# Substitutions in an antibody Fv against ribosomal protein bL17

The target was large ribosomal subunit protein bL17 from Acinetobacter baylyi.

Target sequence: MRHRNSGVKLGRTSSHRKAMFQNLANSLFEHELIKTTVPKAKELRRVAEPLITLAKNDTVANRRLAFARTRSAATVGKLFTVLGPRYKERNGGYLRVLKAGFRAGDAAPMAYVELVDREVNTSAE

Starting Fv, numbered sequentially along each chain: VH: QVQLVQSGAEVKKPGSSVKVSCKASGGNFNIDQISWVRQAPGQGLEYLGYIIAVLGKINYNEKFKGRVTITADKSTSTAYMELSSLRSEDTAVYYCARMTIRIDDDDEEEFVWGQGTMVTVSS VL: DVVMTQSPLSLPVTLGQPASISCRSSQSLLDVLGNNSLNWFQQRPGQSPRRLIYKASNRDSGVPDRFSGSGSGTDFTLKISRVEAEDVGVYYCMQDYNLRWTFGQGTKLEIK

All structures and changes in binding were predicted by a computational model, and none was measured.

## Phenylalanine in place of heavy-chain Asp104

Should the binder carry this CDR-H3 substitution, its affinity was predicted to rise. Aspartate had formed a salt bridge with target Arg45. Phenylalanine lay against target Val38, Ala41, Lys42 and Val97 and hydrogen-bonded to Arg45 through its backbone, while heavy-chain Asp105 took over the bridge. In this setting, the loop probably profited from covering nonpolar surface while keeping a charge pair. This variant became the reference.

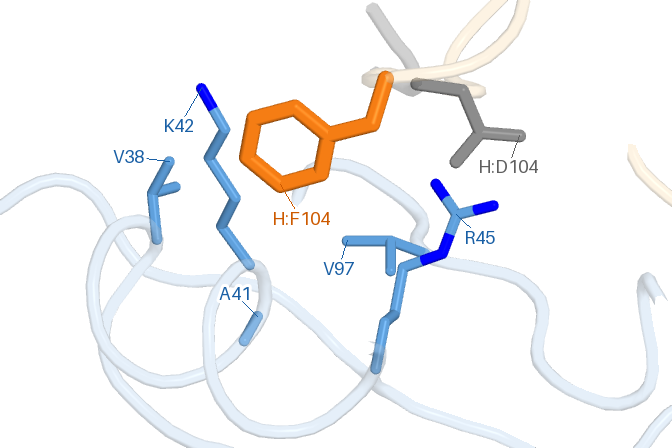
Phenylalanine (orange) in place of heavy-chain Asp104 (gray), with target Val38, Ala41, Lys42, Arg45 and Val97 in blue. In every panel, a dashed line is a polar contact in that particular model; some don't hold up in repeat predictions, and the text doesn't count them.

## Isoleucine in place of heavy-chain Leu55

This CDR-H2 substitution seemed not to matter for predicted binding. Leucine had touched target Leu33, Leu98 and Tyr112, and isoleucine gave up only Leu98, suggesting that this contact was dispensable. The reference kept leucine.

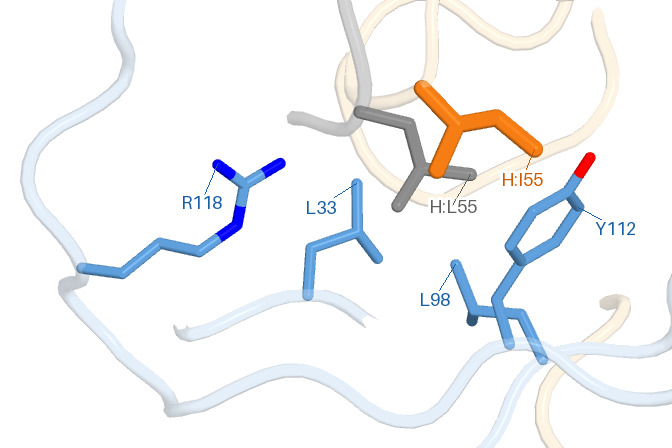
Isoleucine in place of heavy-chain Leu55, near target Leu33, Leu98 and Tyr112.

## Tyrosine in place of light-chain Asp31

The computed binding call for this CDR-L1 substitution was no change. Aspartate had met target Phe102, and the larger ring also reached target Lys99 and Pro109. However, the pose shifted, and heavy-chain Ile101 and Ile103 lost their packing against Lys99, perhaps cancelling the benefit. The variant was set aside.

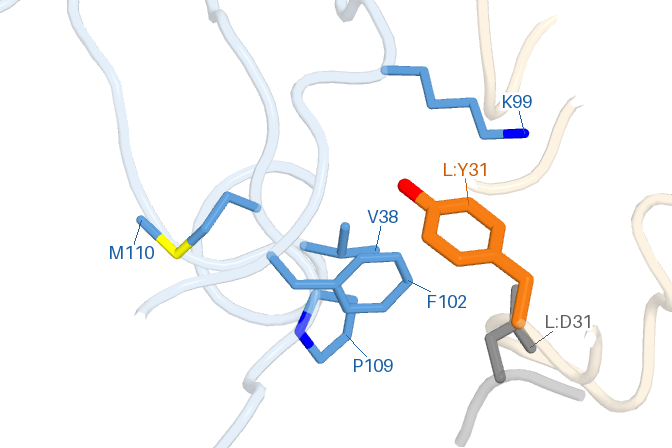
Tyrosine in place of light-chain Asp31, near target Lys99, Phe102 and Pro109, with the old binder overlaid on the new pose.

## Methionine in place of heavy-chain Ala53

With methionine at this CDR-H2 position, affinity was expected to fall. Alanine had only grazed target Val120 and Thr122, whereas methionine rested against Thr122. Elsewhere, hydrogen bonds to target Arg45 and Phe102 disappeared, so the added bulk may have unsettled other loops. Alanine stayed.

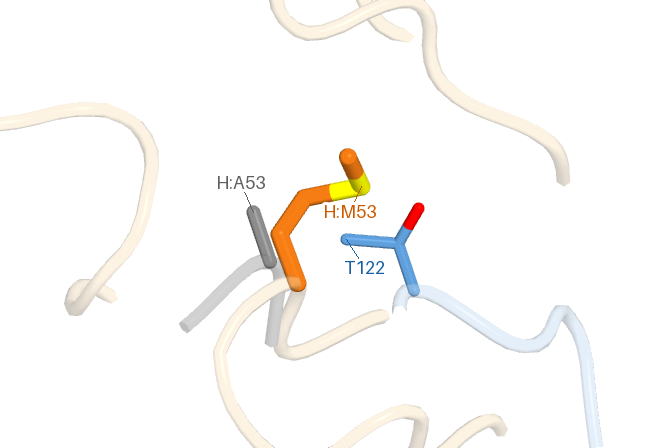
Methionine in place of heavy-chain Ala53, beside target Thr122.

## Asparagine in place of heavy-chain Val54

This substitution seemed to hurt predicted binding, though with some doubt. Both residues made the same CDR-H2 backbone hydrogen bond to target Arg118, so the polar amide brought no new partner. Heavy-chain Phe104 lost its hydrogen bond to target Arg45, but the contacts gave no clear cause. Valine was retained.

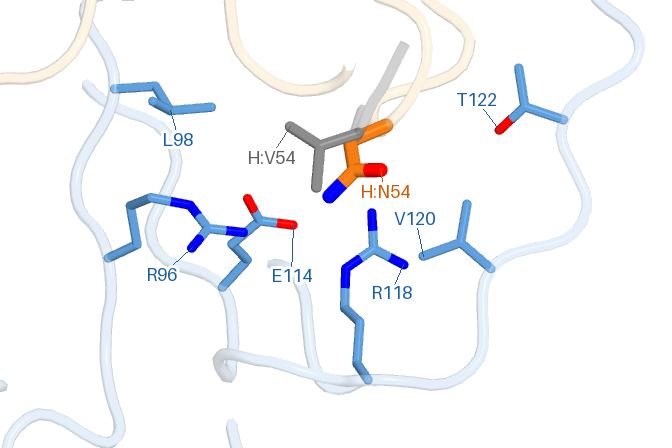
Asparagine in place of heavy-chain Val54, near target Glu114, Arg118 and Val120.

## Leucine in place of heavy-chain Gly56 and valine in place of heavy-chain Ile101

For this pair, the modelled verdict on binding was no change. In CDR-H2, glycine had skimmed the target's C-terminal tail, where leucine settled against Ala124. In CDR-H3, valine lost isoleucine's packing with target Leu98 and Lys99 but preserved the backbone hydrogen bond to Lys99. The effects may have offset each other or both been small. Neither substitution was kept.

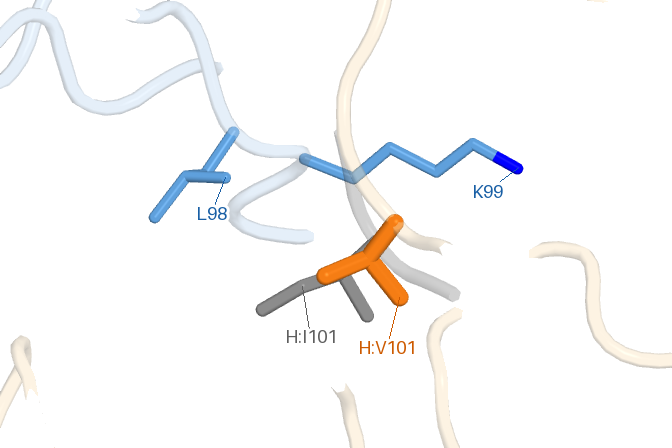
Valine in place of heavy-chain Ile101, beside target Leu98 and Lys99.

## Valine in place of heavy-chain Ile103

Were the binder to carry this CDR-H3 substitution, its predicted affinity would fall. Isoleucine had nestled among target Val38, Val97 and Lys99, pairing its backbone with Val97. Valine kept all of that and added target Leu98, but heavy-chain Arg102 came away from target Arg96, and heavy-chain Phe104 lost its hydrogen bond. Isoleucine's extra carbon may have helped seat the loop, and it stayed in the reference.

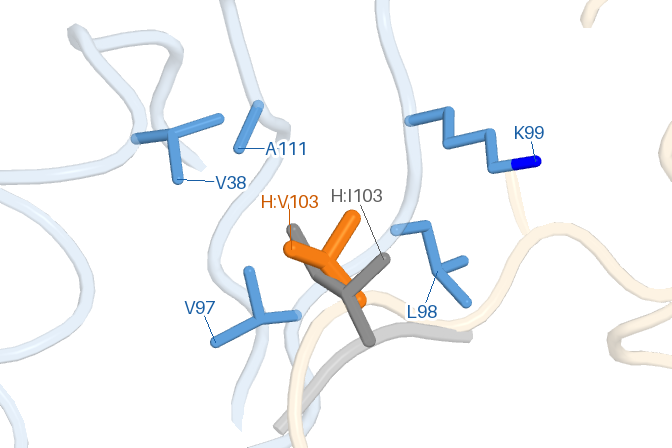
Valine in place of heavy-chain Ile103, among target Val38, Val97, Leu98 and Lys99.

## Aspartate in place of heavy-chain Phe104 and asparagine in place of light-chain Leu33

Together, these substitutions appeared to make no difference to computed binding. Aspartate traded the ring's nonpolar contacts for a salt bridge with target Arg45 and a hydrogen bond to the backbone of target Val97, while heavy-chain Asp105 switched to target Lys42. In CDR-L1, asparagine only brushed target Pro109, where leucine had rested. The new polar contacts plausibly made up for lost packing. The reference was unchanged.

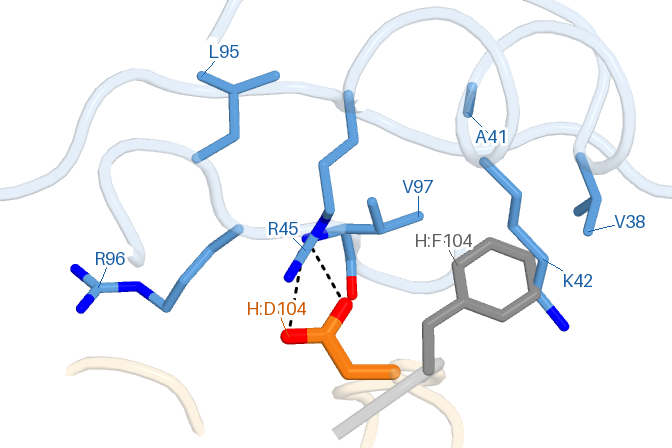
Aspartate in place of heavy-chain Phe104, near target Lys42, Arg45 and Val97.

## Aspartate in place of light-chain Asn98

The binding prediction for this CDR-L3 substitution was no change. Asparagine had hydrogen-bonded to the backbone of target Phe102, whereas aspartate, which lacks the amide donor, scarcely reached target Gly101 and Phe102. That bond apparently contributed little. Asparagine remained.

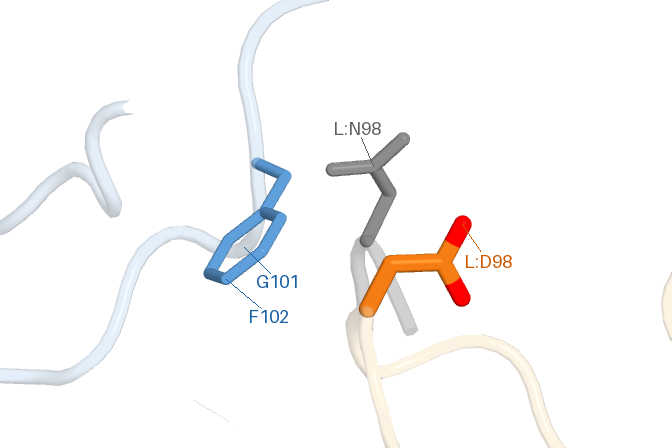
Aspartate in place of light-chain Asn98, beside target Gly101 and Phe102.

## Isoleucine in place of heavy-chain Leu55 and tyrosine in place of light-chain Asp31

With both substitutions, affinity was predicted to rise slightly. Isoleucine again held target Leu33 and Tyr112 while releasing Leu98. Tyrosine added target Lys99 to the existing contact with Phe102, and light-chain Asp96 gained a salt bridge and a backbone hydrogen bond to that lysine. Fuller engagement of Lys99 by the light chain may explain the edge, although neither substitution had helped alone. The pair entered the reference.

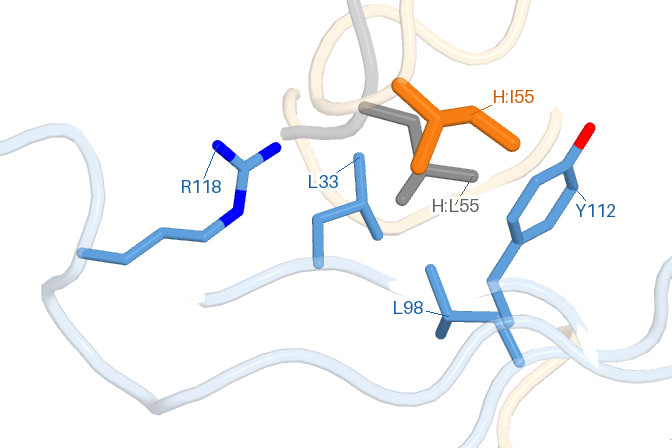
Isoleucine in place of heavy-chain Leu55, with target Leu33, Leu98 and Tyr112.

## Tyrosine in place of heavy-chain Arg102 and aspartate in place of heavy-chain Phe104

This CDR-H3 pair seemed to hurt predicted binding severely. Tyrosine lay along target Arg96 and Leu98 as arginine had, but aspartate lost the phenylalanine's contacts and found no lasting partner. The pose moved, heavy-chain Ile103 left target Val38, and heavy-chain Asp105 lost target Arg45. Giving up both the packing and the charge pair probably caused the damage, which could not be assigned to either substitution alone. Both were discarded.

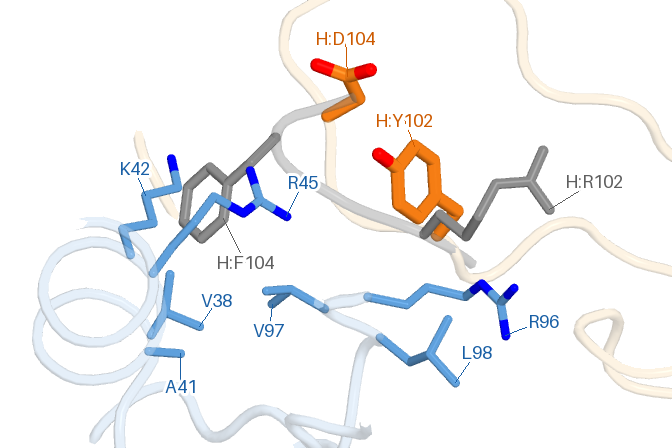
Tyrosine and aspartate in place of heavy-chain Arg102 and Phe104, near target Val38, Arg45, Arg96 and Leu98.

## Aspartate in place of heavy-chain Asn30

The computed call on this CDR-H1 substitution was unchanged binding. Neither residue stayed in touch with the target, so the added negative charge presumably had nothing to pair with. The reference kept asparagine.

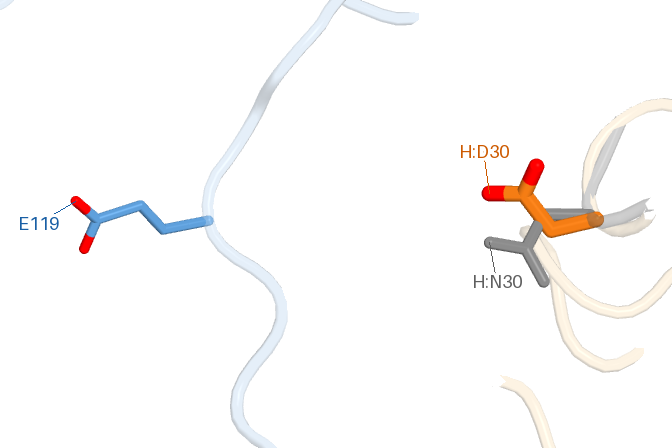
Aspartate in place of heavy-chain Asn30, with target Glu119.

## Leucine in place of light-chain Val32

Should the binder carry leucine here in CDR-L1, its affinity was expected to hold steady. Valine had touched target Val38 and Pro109. Leucine kept only Val38, while heavy-chain Ile103 regained target Lys99, in what looked like an even exchange. Valine stayed.

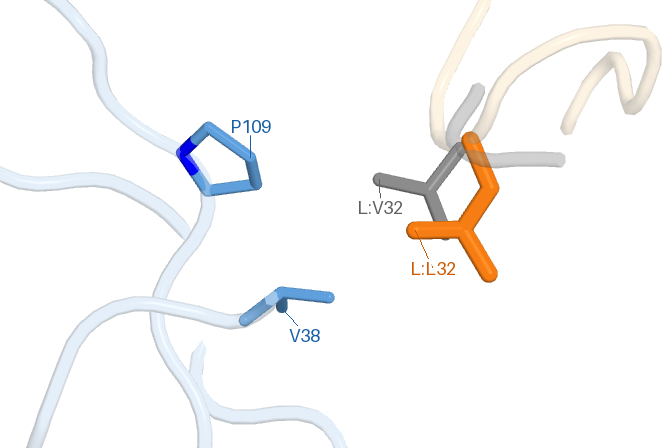
Leucine in place of light-chain Val32, near target Val38 and Pro109.

## Threonine in place of heavy-chain Ile58

This CDR-H2 substitution appeared neutral for modelled binding. Neither isoleucine nor the smaller, more polar threonine made a persistent contact with the target, which likely explained the tolerance. It was not carried forward.

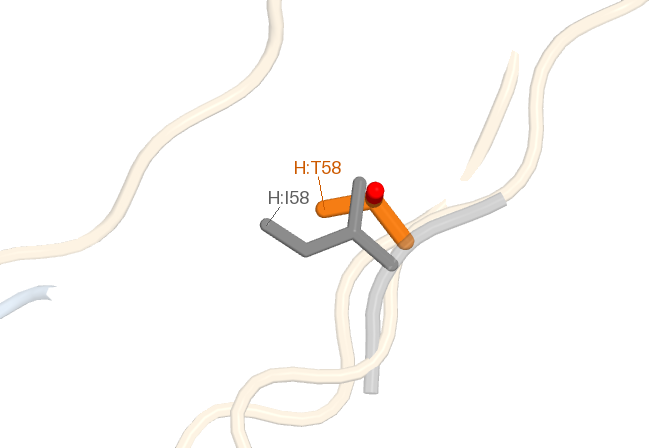
Threonine in place of heavy-chain Ile58, with no target residue near enough to show.

## Tyrosine in place of heavy-chain Ile31

The predicted verdict for this CDR-H1 substitution was no change in binding. Isoleucine had leaned on target Arg96, and tyrosine extended to target Leu98 as well. CDR-H3 already touched that leucine, so further coverage may have added little. The reference stood.

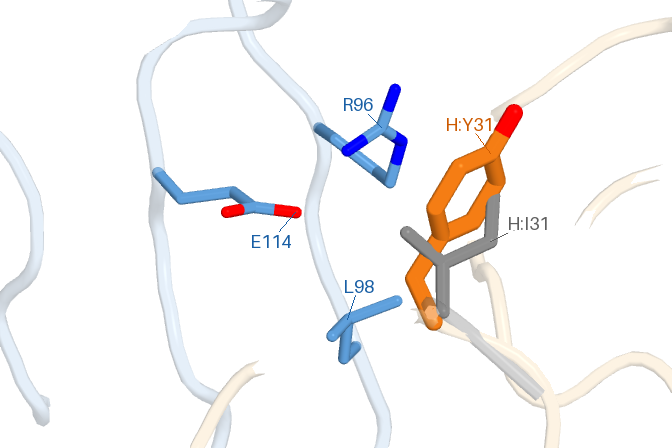
Tyrosine in place of heavy-chain Ile31, near target Arg96, Leu98 and Glu114.

## Valine in place of light-chain Tyr97

With valine at this CDR-L3 position, computed affinity held steady. Valine maintained tyrosine's contact with target Phe102 but lost its backbone hydrogen bond to target Lys99. Light-chain Ser37 bonded to the lysine instead, possibly compensating. An aromatic ring seemed unnecessary here, though the reference kept it.

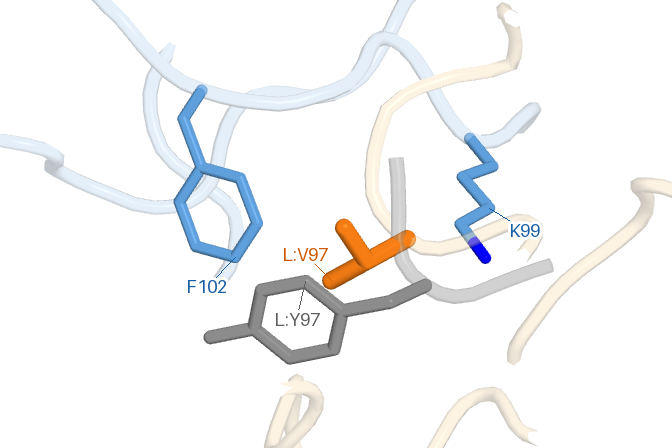
Valine in place of light-chain Tyr97, beside target Lys99 and Phe102.

## Valine in place of heavy-chain Ile55

This substitution seemed to help predicted binding slightly. Valine sat against target Leu33 and Tyr112 just as isoleucine had, so the contacts did not explain the gain. A compact aliphatic side chain was apparently enough for this part of CDR-H2. The variant became the reference.

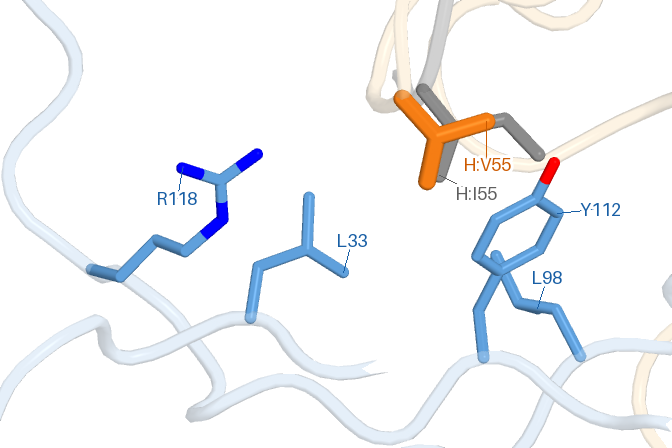
Valine in place of heavy-chain Ile55, near target Leu33 and Tyr112.

## Aspartate in place of heavy-chain Phe104

The modelled binding call for this reversion was no change. Phenylalanine had covered target Val38, Lys42 and Val97. Aspartate took the bridge to target Arg45 from heavy-chain Asp105, touched target Arg96 and Val97, and hydrogen-bonded to the Val97 backbone. It was better connected than in the starting design, which may be why phenylalanine's earlier advantage did not recur. Phenylalanine was retained.

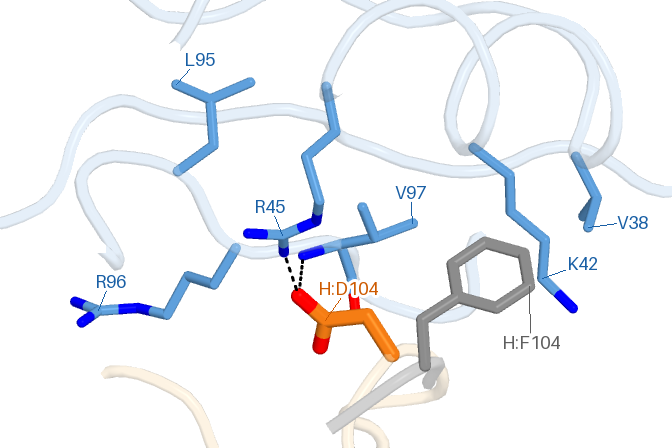
Aspartate in place of heavy-chain Phe104, with target Val38, Arg45, Arg96 and Val97.

## Tyrosine in place of heavy-chain Ile31, alongside heavy-chain Val55

Were the updated reference to carry this tyrosine, its predicted affinity would stay about the same. The ring met only target Arg96, as isoleucine had, again suggesting that extra bulk offered little here. Isoleucine stayed.

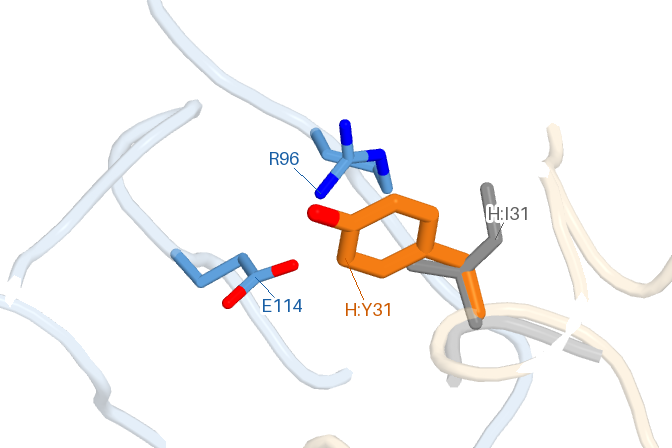
Tyrosine in place of heavy-chain Ile31, near target Arg96 and Glu114.

## The resulting design

The best design carried phenylalanine in place of heavy-chain Asp104, valine in place of heavy-chain Leu55 and tyrosine in place of light-chain Asp31. It was predicted to bind far better than the starting Fv, and its interface was modelled with confidence.

Final sequence: VH: QVQLVQSGAEVKKPGSSVKVSCKASGGNFNIDQISWVRQAPGQGLEYLGYIIAVVGKINYNEKFKGRVTITADKSTSTAYMELSSLRSEDTAVYYCARMTIRIFDDDEEEFVWGQGTMVTVSS VL: DVVMTQSPLSLPVTLGQPASISCRSSQSLLYVLGNNSLNWFQQRPGQSPRRLIYKASNRDSGVPDRFSGSGSGTDFTLKISRVEAEDVGVYYCMQDYNLRWTFGQGTKLEIK

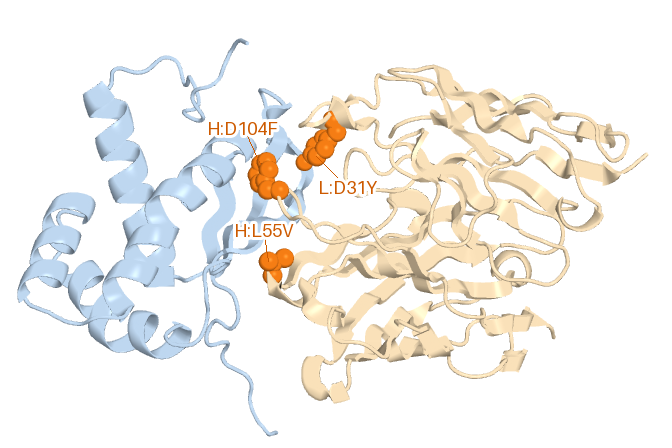
The whole final complex, with the target pale blue, the binder pale orange and the substituted side chains as orange spheres.

## What the predictions favored against bL17

CDR-H3 carried the center of the modelled interface, with heavy-chain Ile101 and Ile103 pairing their backbones with the target strand at Lys99 and Val97. The predictions favored isoleucine over valine at heavy-chain position 103. They also favored phenylalanine at position 104, between target Val38, Lys42 and Val97, with heavy-chain Asp105 bridging to target Arg45. Aspartate at 104 did as well in variants where it reached both Arg45 and the Val97 backbone.

On the flanks, the predictions leaned slightly toward a small aliphatic residue at heavy-chain position 55, against target Leu33 and Tyr112. Tyrosine at light-chain position 31, over target Lys99 and Phe102, was favored only together with a substitution at heavy-chain position 55. Nearby, the acidic light-chain Asp96 complemented Lys99.

The predictions argued most strongly against combining tyrosine at heavy-chain position 102 with aspartate at 104. They also disfavored methionine at heavy-chain position 53 and, less certainly, asparagine at 54. Extra contacts alone often brought nothing, and the favored designs kept CDR-H3 seated along the target strand with an acidic partner for target Arg45.